Binder design against a bacterial DUF3303 family protein

The target was a DUF3303 family protein from Bacteria, possibly a single domain of it.

Target sequence: MLFMTIYTYEPKDREAVIKRRAEKGTMAPPGMKIVGEWSALTGGRVFRLVEVDDPRVMLGASAAWADLGKIESVLVMETEEVMKLFASR

Starting minibinder sequence: MSAEERRRRLLLQEAVVNVAESYLSRKGGSDIEKTYDAMDRAFDLIDAGHDDKDELVRAVKRELS

Predicted complex (target, then binder):
């Protein structure tokens, strides 16, 4: 399963978010592969594309960051795969 | 399992993850064990064939309230 995770933090929390990322790394739990991570150049958002076999694993990463911001995850699939899946109908 | 059943199952799993993440964000991460327990029960219902998204979401929210 692929999730696009959107992490949003307030400007007052930016320094703490940056410090934790620098000191602790991604804090990805066992069973999570971070496929990519992008920081918005403006505003307080970080985007992670993650791969998990068990969706329960998502909370391990969420718990590590939930105190400094808000977390949303959207289940995604490569568009090419979506096209293949629905073309067989 | 049919393509439609797989899609429905994935949408149920997404809804449960989102409710759990939303709760953790509101609590600043403080209720992690309670949140895991609620999510696990909802996933077990999905695995058992429960397919009403709104009922699953309400059950998780009720357990966390």
């Amino acid at each position: 399963m692929l999730f696009m995770t959107i992490y949003t933090y307030e400007p007052k929390d930016r320094e703490a978010v940056i410090k934790r990322r620098a000191e602790k790394g991604t804090m990805a739990p066992p069973g999570m592969k971070i496929v990519g991570e992008w920081s918005a150049l403006t505003g307080g958002r970080v985007f992670r594309l993650v791969e998990v076999d068990d969706p329960r694993v998502m909370l391990g990463a969420s718990a590590a960051w939930a105190d400094l911001g808000k977390i949303e995850s959207v289940l995604v699939m490569e568009t090419e795969e979506v096209m293949k899946l629905f073309a067989s109908r | 399992m049919s393509a439609e059943e797989r899609r429905r199952r994935l949408l149920l799993q997404e809804a449960v993850v989102n409710v759990a993440e939303s709760y953790l964000s509101r609590k600043g991460g403080s209720d992690i064990e309670k949140t895991y327990d609620a999510m696990d029960r909802a996933f077990d219902l999905i695995d058992a064939g429960h397919d009403d998204k709104d009922e699953l979401v309400r059950a998780v929210k009720r357990e966390l309230s």

No experimental measurements were used, and all structures and binding effects are computational predictions.

Round 1. Modelling Val17→Tyr suggested poorer binding, so the starting design remained the parent sequence. Val17, on the binder's first helix, had rested against target Pro55 and Met58. With tyrosine there, the binder could not be placed reliably, perhaps because a large polar ring did not fit the space valine had filled.

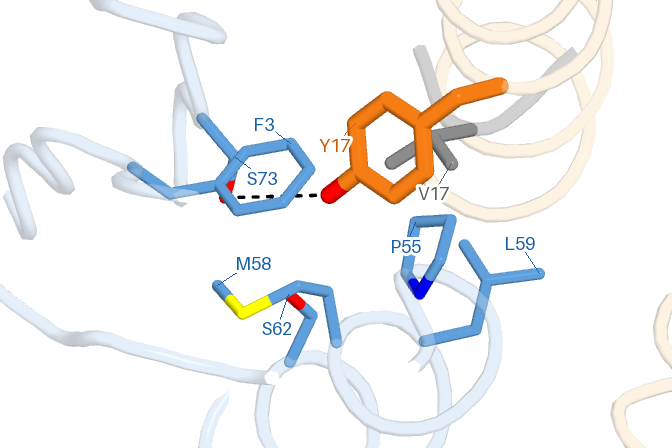
Val17→Tyr near target Pro55 and Met58, with the old side chain in gray, the new one in orange and target residues in blue. These views use one predicted model apiece and draw its polar contacts as dashes; the discussion ignores those that don't recur across predictions.

Round 2. For Val17→Ala + Gly29→Leu, predicted affinity was badly compromised, and the pair was dropped. No dependable binding arrangement emerged. Alanine may have left a gap beside target Pro55 and Met58, while leucine may have strained the binder loop where Gly29 had grazed target Ala66 and Asp67. The two effects could not be separated.

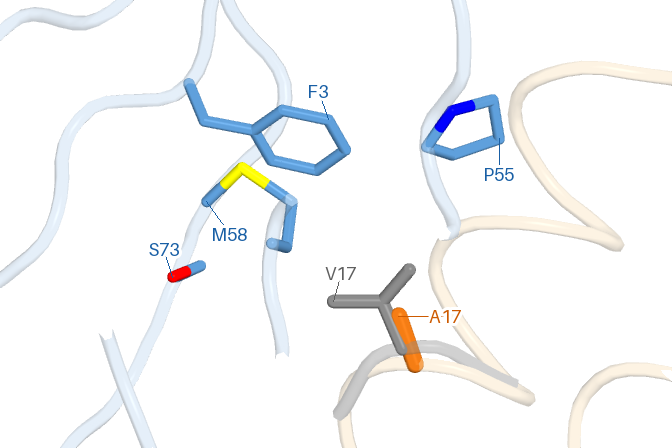
Val17→Ala, with the variant laid onto the earlier design's pose, near target Pro55 and Met58.

Round 3. With Leu10→Ala + Ala59→Gln, the modelled interaction was severely undermined, and neither change was kept. Binder Leu10, on the first helix, had lain against target Met1, whereas binder Ala59, on the third, had no lasting target contact. The variant's position on the target was uncertain, and the loss could not be assigned to either change.

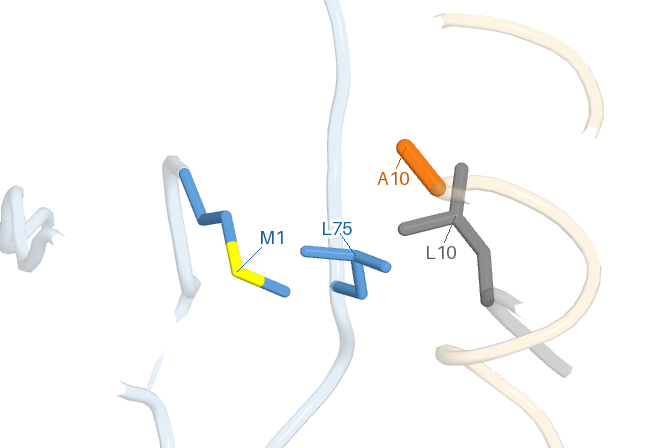
Leu10→Ala beside target Met1 and Leu75.

Round 4. With Arg7→Leu, the predicted complex seemed more tightly bound, and this became the parent sequence. Arg7, early in the first helix, had leaned on target Phe86, while leucine only brushed target Leu85. So little new contact hardly explained the gain. Removing a long, charged side chain may have mattered more than adding leucine.

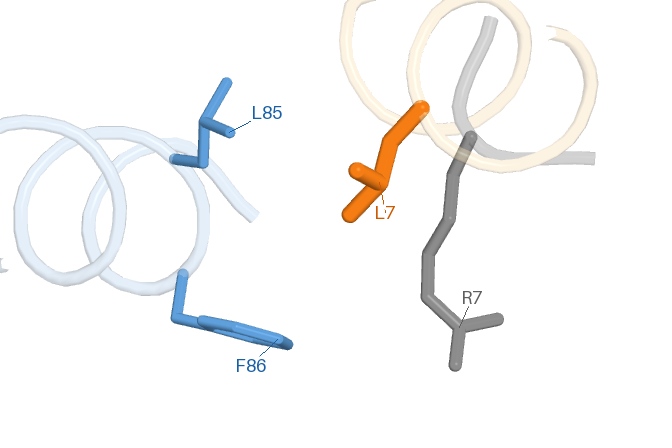
Arg7→Leu beside target Leu85 and Phe86.

Round 5. The Glu21→Phe variant was predicted to bind more loosely than the parent sequence and was set aside. Glu21, on the first helix, had hydrogen bonded to target Ser62 and Ser73, including the Ser73 backbone. Phenylalanine lay against both serines as well as target Met58, Leu59 and Ile71, but its ring could not make those bonds, and binder Val17 lost Met58. The broader packing apparently did not repay the lost polar contacts.

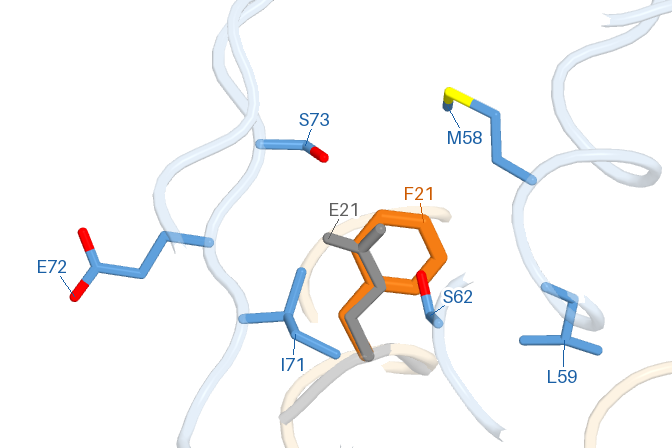
Glu21→Phe among target Met58, Leu59, Ser62, Ile71 and Ser73.

Round 6. With Glu14→Asp in place, predicted binding was weaker, so glutamate stayed. Glu14, on the first helix, had touched target Phe3 and Leu75 and hydrogen bonded to the Leu75 backbone. Aspartate kept both interactions with Leu75 but no longer reached Phe3, and binder Glu21 lost touch with target Ile71. Being one carbon shorter, aspartate probably fitted these target strands less comfortably.

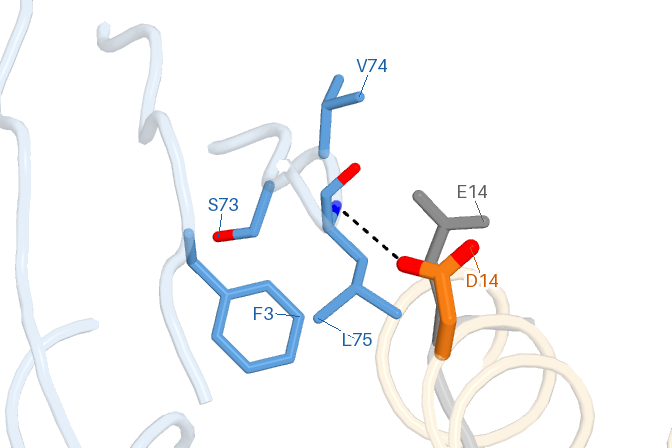
Glu14→Asp beside target Phe3, Val74 and Leu75.

Round 7. Modelling Glu21→Tyr pointed to much poorer binding, and the parent sequence was retained. The calculation gave no trustworthy placement of the binder. Tyrosine can hydrogen bond, but its hydroxyl sits at the end of a rigid ring and presumably could not stand in for the carboxylate that had engaged target Ser62 and Ser73.

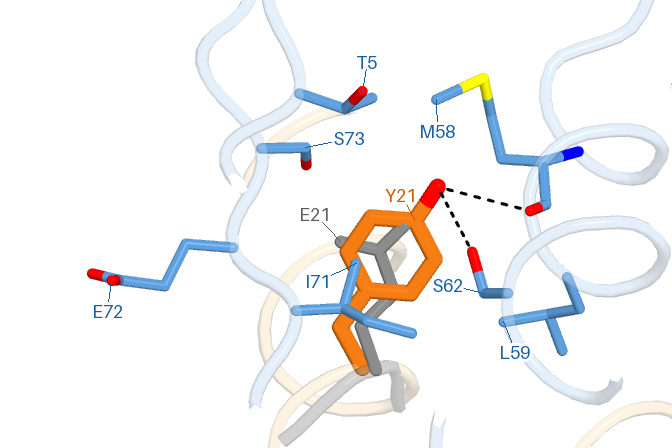
Glu21→Tyr among target Met58, Ser62, Ile71 and Ser73.

Round 8. For Glu4→Tyr + Glu14→Arg, computed affinity fell sharply, and both changes were discarded. Binder Glu4, near the start of the first helix, had formed a salt bridge with target Arg89, and Glu14 had bonded to the target's Leu75 backbone. The variant had no convincing bound arrangement. Arginine's side chain cannot accept a hydrogen bond as glutamate's does, making position 14 a plausible but unproven cause.

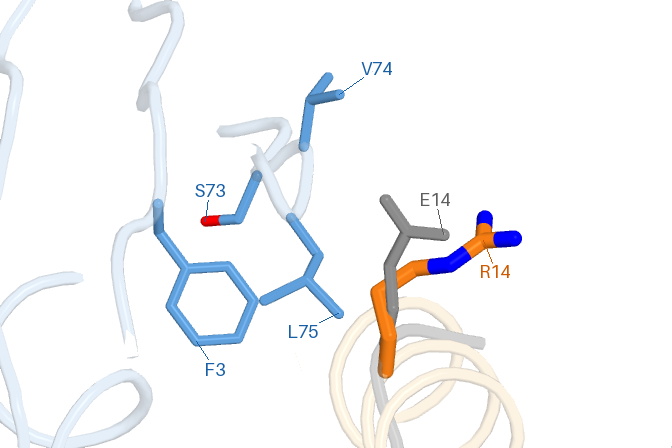
Glu14→Arg beside target Phe3, Ser73, Val74 and Leu75.

Round 9. Ala20→Trp greatly undermined the predicted interaction and was not kept. Ala20, on the first helix, had sat directly against target Leu59. With tryptophan, it was unclear how the binder would sit at all. The likely reason was crowding, since a double ring needs far more room than a methyl group.

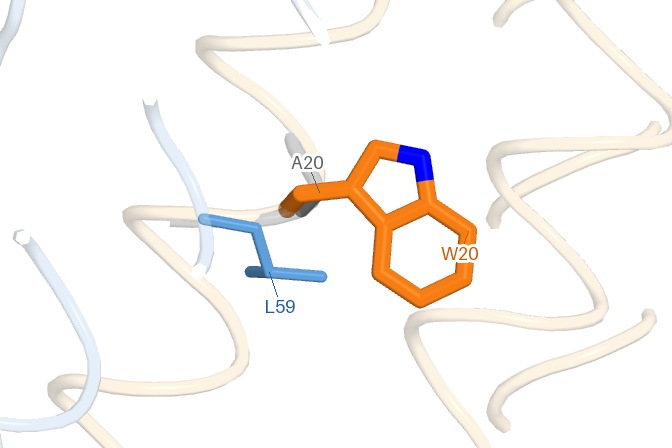
Ala20→Trp beside target Leu59.

Round 10. With Glu4→Lys, the modelled complex seemed just as tightly bound, and the parent sequence stayed as it was. The salt bridge to target Arg89 gave way to two positive charges close together. That this cost so little suggested the bridge was dispensable, and shifted suspicion for round 8 toward Glu14→Arg, although tyrosine at position 4 was never tested alone.

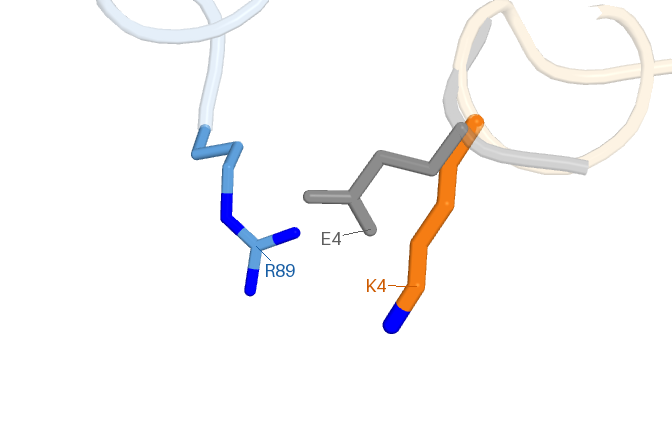
Glu4→Lys beside target Arg89.

Round 11. The Ile32→Tyr variant was predicted to bind far more tightly and became the parent sequence, with Leu7 retained. Ile32, on the second helix, had touched only target Ala63. Tyrosine spread across target Leu59, Gly60 and Ala63, and binder Tyr36 gained contact with target Arg56. Glycine and alanine leave a shallow patch on a helix, which a flat ring can cover well. This apparently outweighed the packing that binder Glu14 lost with target Phe3, and Glu21 with Ile71.

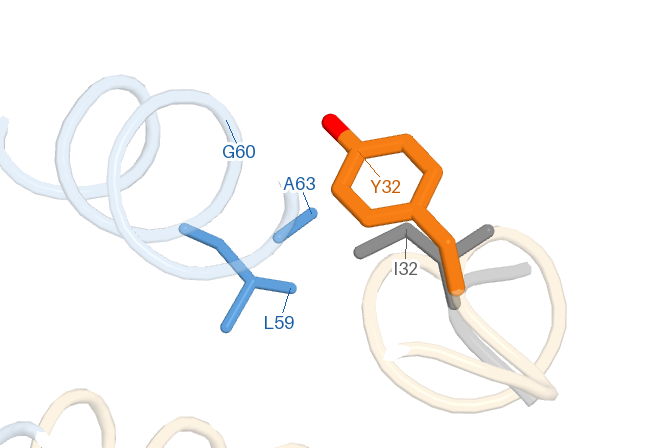
Ile32→Tyr beside target Leu59, Gly60 and Ala63.

Round 12. With Glu21→Phe placed in the Tyr32 design, predicted binding was far weaker, and glutamate was kept. The ring touched target Met58, Leu59, Ser62 and the strand from Ile71 to Ser73. As in round 5, the serine hydrogen bonds disappeared and binder Val17 lost Met58. Better packing at position 32 evidently had not made those bonds expendable.

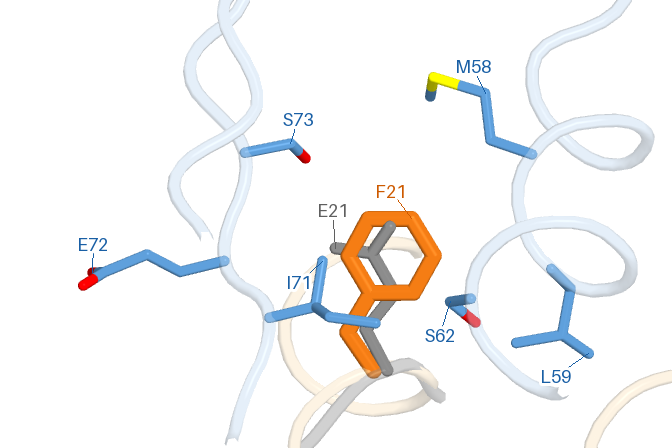
Glu21→Phe among target Met58, Leu59, Ser62, Ile71, Glu72 and Ser73.

Round 13. Modelling Glu21→Phe + Asp40→Ser suggested much poorer binding, and the pair was rejected. Phenylalanine lay against target Met58, Leu59 and Ser73 without glutamate's hydrogen bonds. On the second helix, serine replaced Asp40's salt bridge to target Arg56 with a hydrogen bond. Binder Gln13 also lost target Pro55, and Val17 lost Met58. Since Glu21→Phe alone had already caused a large predicted loss, serine's share was unclear.

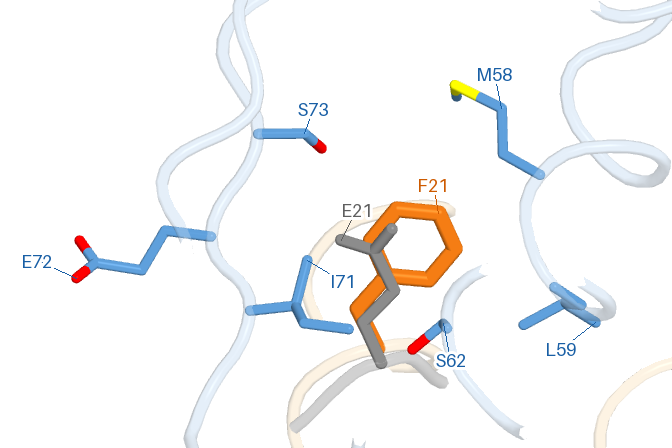
Glu21→Phe near target Met58, Leu59 and Ser73.

Round 14. For Asp40→Ser alone, predicted affinity was compromised, so aspartate stayed. Serine again hydrogen bonded to target Arg56 but offered no opposing charge. Binder Gln13 and Val17 both left target Pro55, picking up Met1 and Phe3 respectively. The salt bridge therefore seemed to matter, possibly also by holding the binder in position around Pro55.

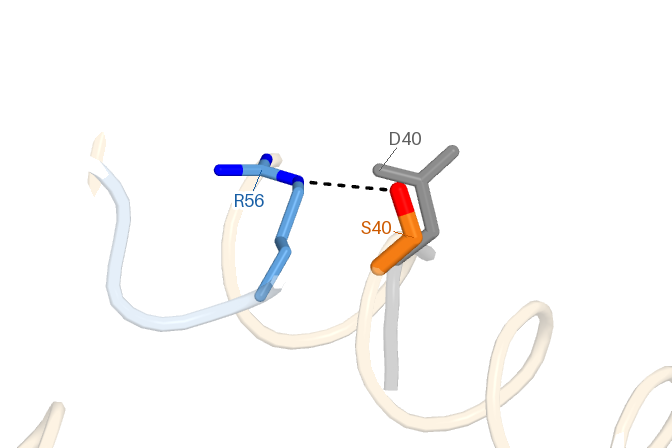
Asp40→Ser beside target Arg56.

Round 15. Val17→Leu + Glu63→Ala left the modelled interaction essentially undisturbed, and the parent sequence was unchanged. Leucine kept valine's contact with target Met58 and exchanged Pro55 for Phe3. Binder position 63, on the third helix, made no persistent target contact with either residue. Together with rounds 1 and 2, this suggested that position 17 suited a medium-sized aliphatic side chain.

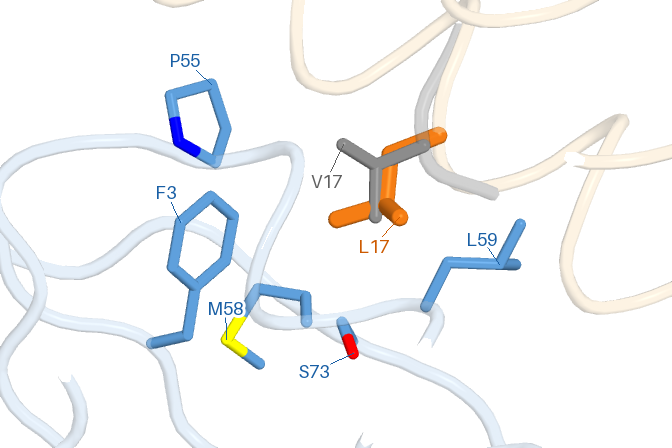
Val17→Leu among target Phe3, Pro55 and Met58.

Round 16. With Arg6→Lys + Leu10→Ala, the predicted complex seemed more tightly bound, and both changes joined Leu7 and Tyr32 in the parent sequence. Binder position 6 had no regular target contact before or after. Ala10 only skimmed target Met1 and Leu75, but binder Leu11 now rested on Leu75 and Glu14 regained Phe3. The smaller residue may have let the first helix settle closer, though neither change was isolated. Leu10 was evidently not essential here, so the loss in round 3 may have come from Ala59→Gln or the different background.

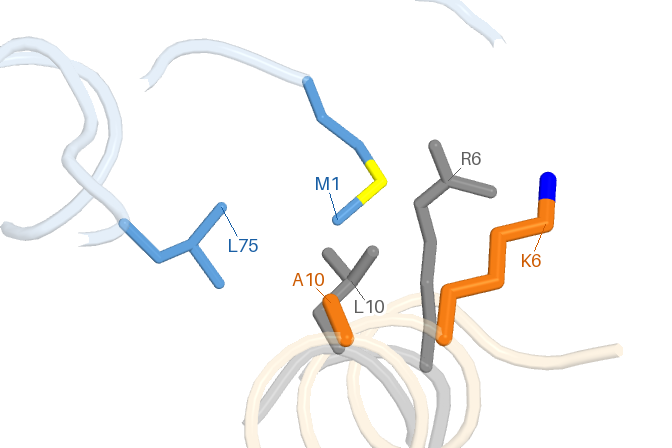
Arg6→Lys + Leu10→Ala, with target Met1 and Leu75.

Round 17. The Leu11→Ile + Glu21→Lys variant was predicted to bind more loosely and was not carried forward. On the first helix, isoleucine retained only a faint contact with target Leu75, although binder Ala10 now packed there. Lysine touched target Met58 and Ser62 and still hydrogen bonded to Ser73, but lost the bonds to Ser62 and the Ser73 backbone. Binder Val17 again lost Met58. This fitted a preference for glutamate at position 21, but either change could have contributed.

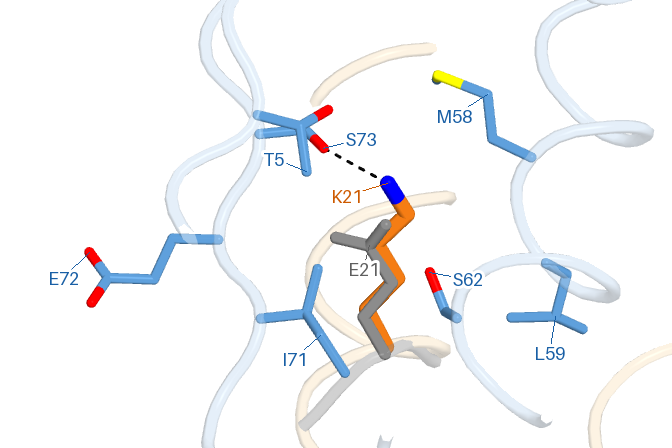
Glu21→Lys among target Met58, Ser62 and Ser73.

Round 18. With Leu7→Ala in place, predicted binding was about the same, and leucine was retained. In this background, neither side chain kept up a contact with the target. That supported the idea that the gain in round 4 came from removing arginine rather than from any particular fit of leucine.

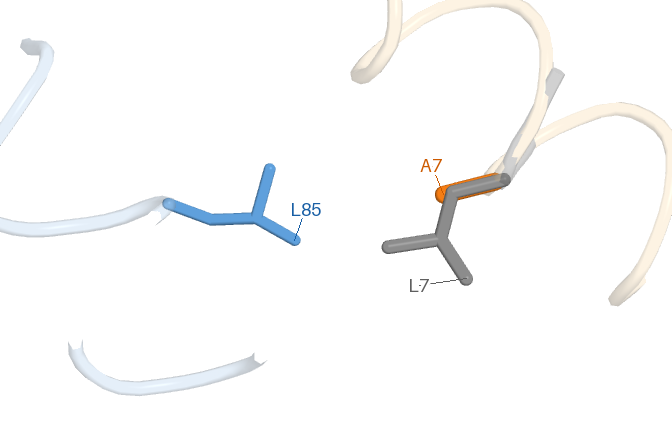
Leu7→Ala near target Leu85.

The best design overall came from round 16 and carried Arg6→Lys + Arg7→Leu + Leu10→Ala + Ile32→Tyr. It was predicted to bind far better than the starting design, and its interface was modelled with confidence.

Final sequence: MSAEEKLRRALLQEAVVNVAESYLSRKGGSDYEKTYDAMDRAFDLIDAGHDDKDELVRAVKRELS

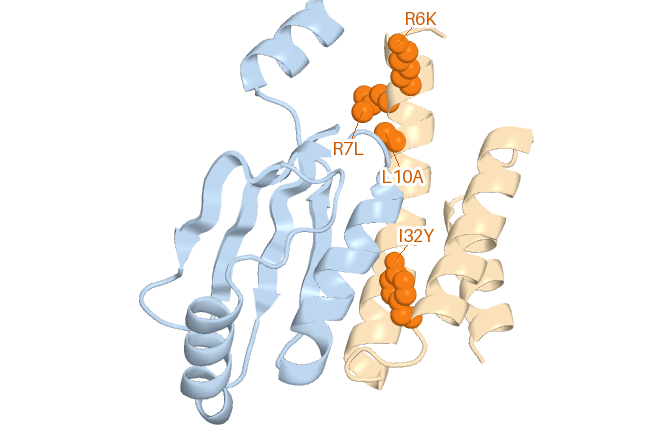
The whole final complex, with the target in pale blue, the binder in pale orange and the side chains that differ from the start as orange spheres.

Along the target's strands, the predictions favored polar side chains of the right reach on the binder's first helix. Glu14 bonded to the Leu75 backbone while touching Phe3 and Val74, and Glu21 engaged Ser62 and Ser73. Binder Asn18 and Ser25 added bonds to the backbone of target Ser73 and Ile71, though neither was varied. Nonpolar packing accompanied these bonds, with binder Leu11 on target Leu75 and a medium aliphatic residue at position 17 against target Met58.

Over the target helix running from Pro55 to Ala63, the predictions favored close nonpolar coverage and a well-placed negative charge. Binder Tyr32, across target Leu59, Gly60 and Ala63, gave the largest predicted gain, and Asp40 paired with target Arg56. Binder Gln13, Leu24, Thr35, Tyr36, Met39 and Phe43 completed this face but were not tested. Positions 4 and 7 were more forgiving, and position 10 could be small.

The predictions argued against large rings at binder positions 17, 20 and 21, a shorter acid at 14, an uncharged serine at 40 and arginine at 7. Positive charges at 14 and 21 also looked unfavorable, though they were tried only alongside other changes. Added bulk was favored where it covered a shallow surface on the target, and disfavored where it appeared to crowd a snug site or replaced hydrogen bonds.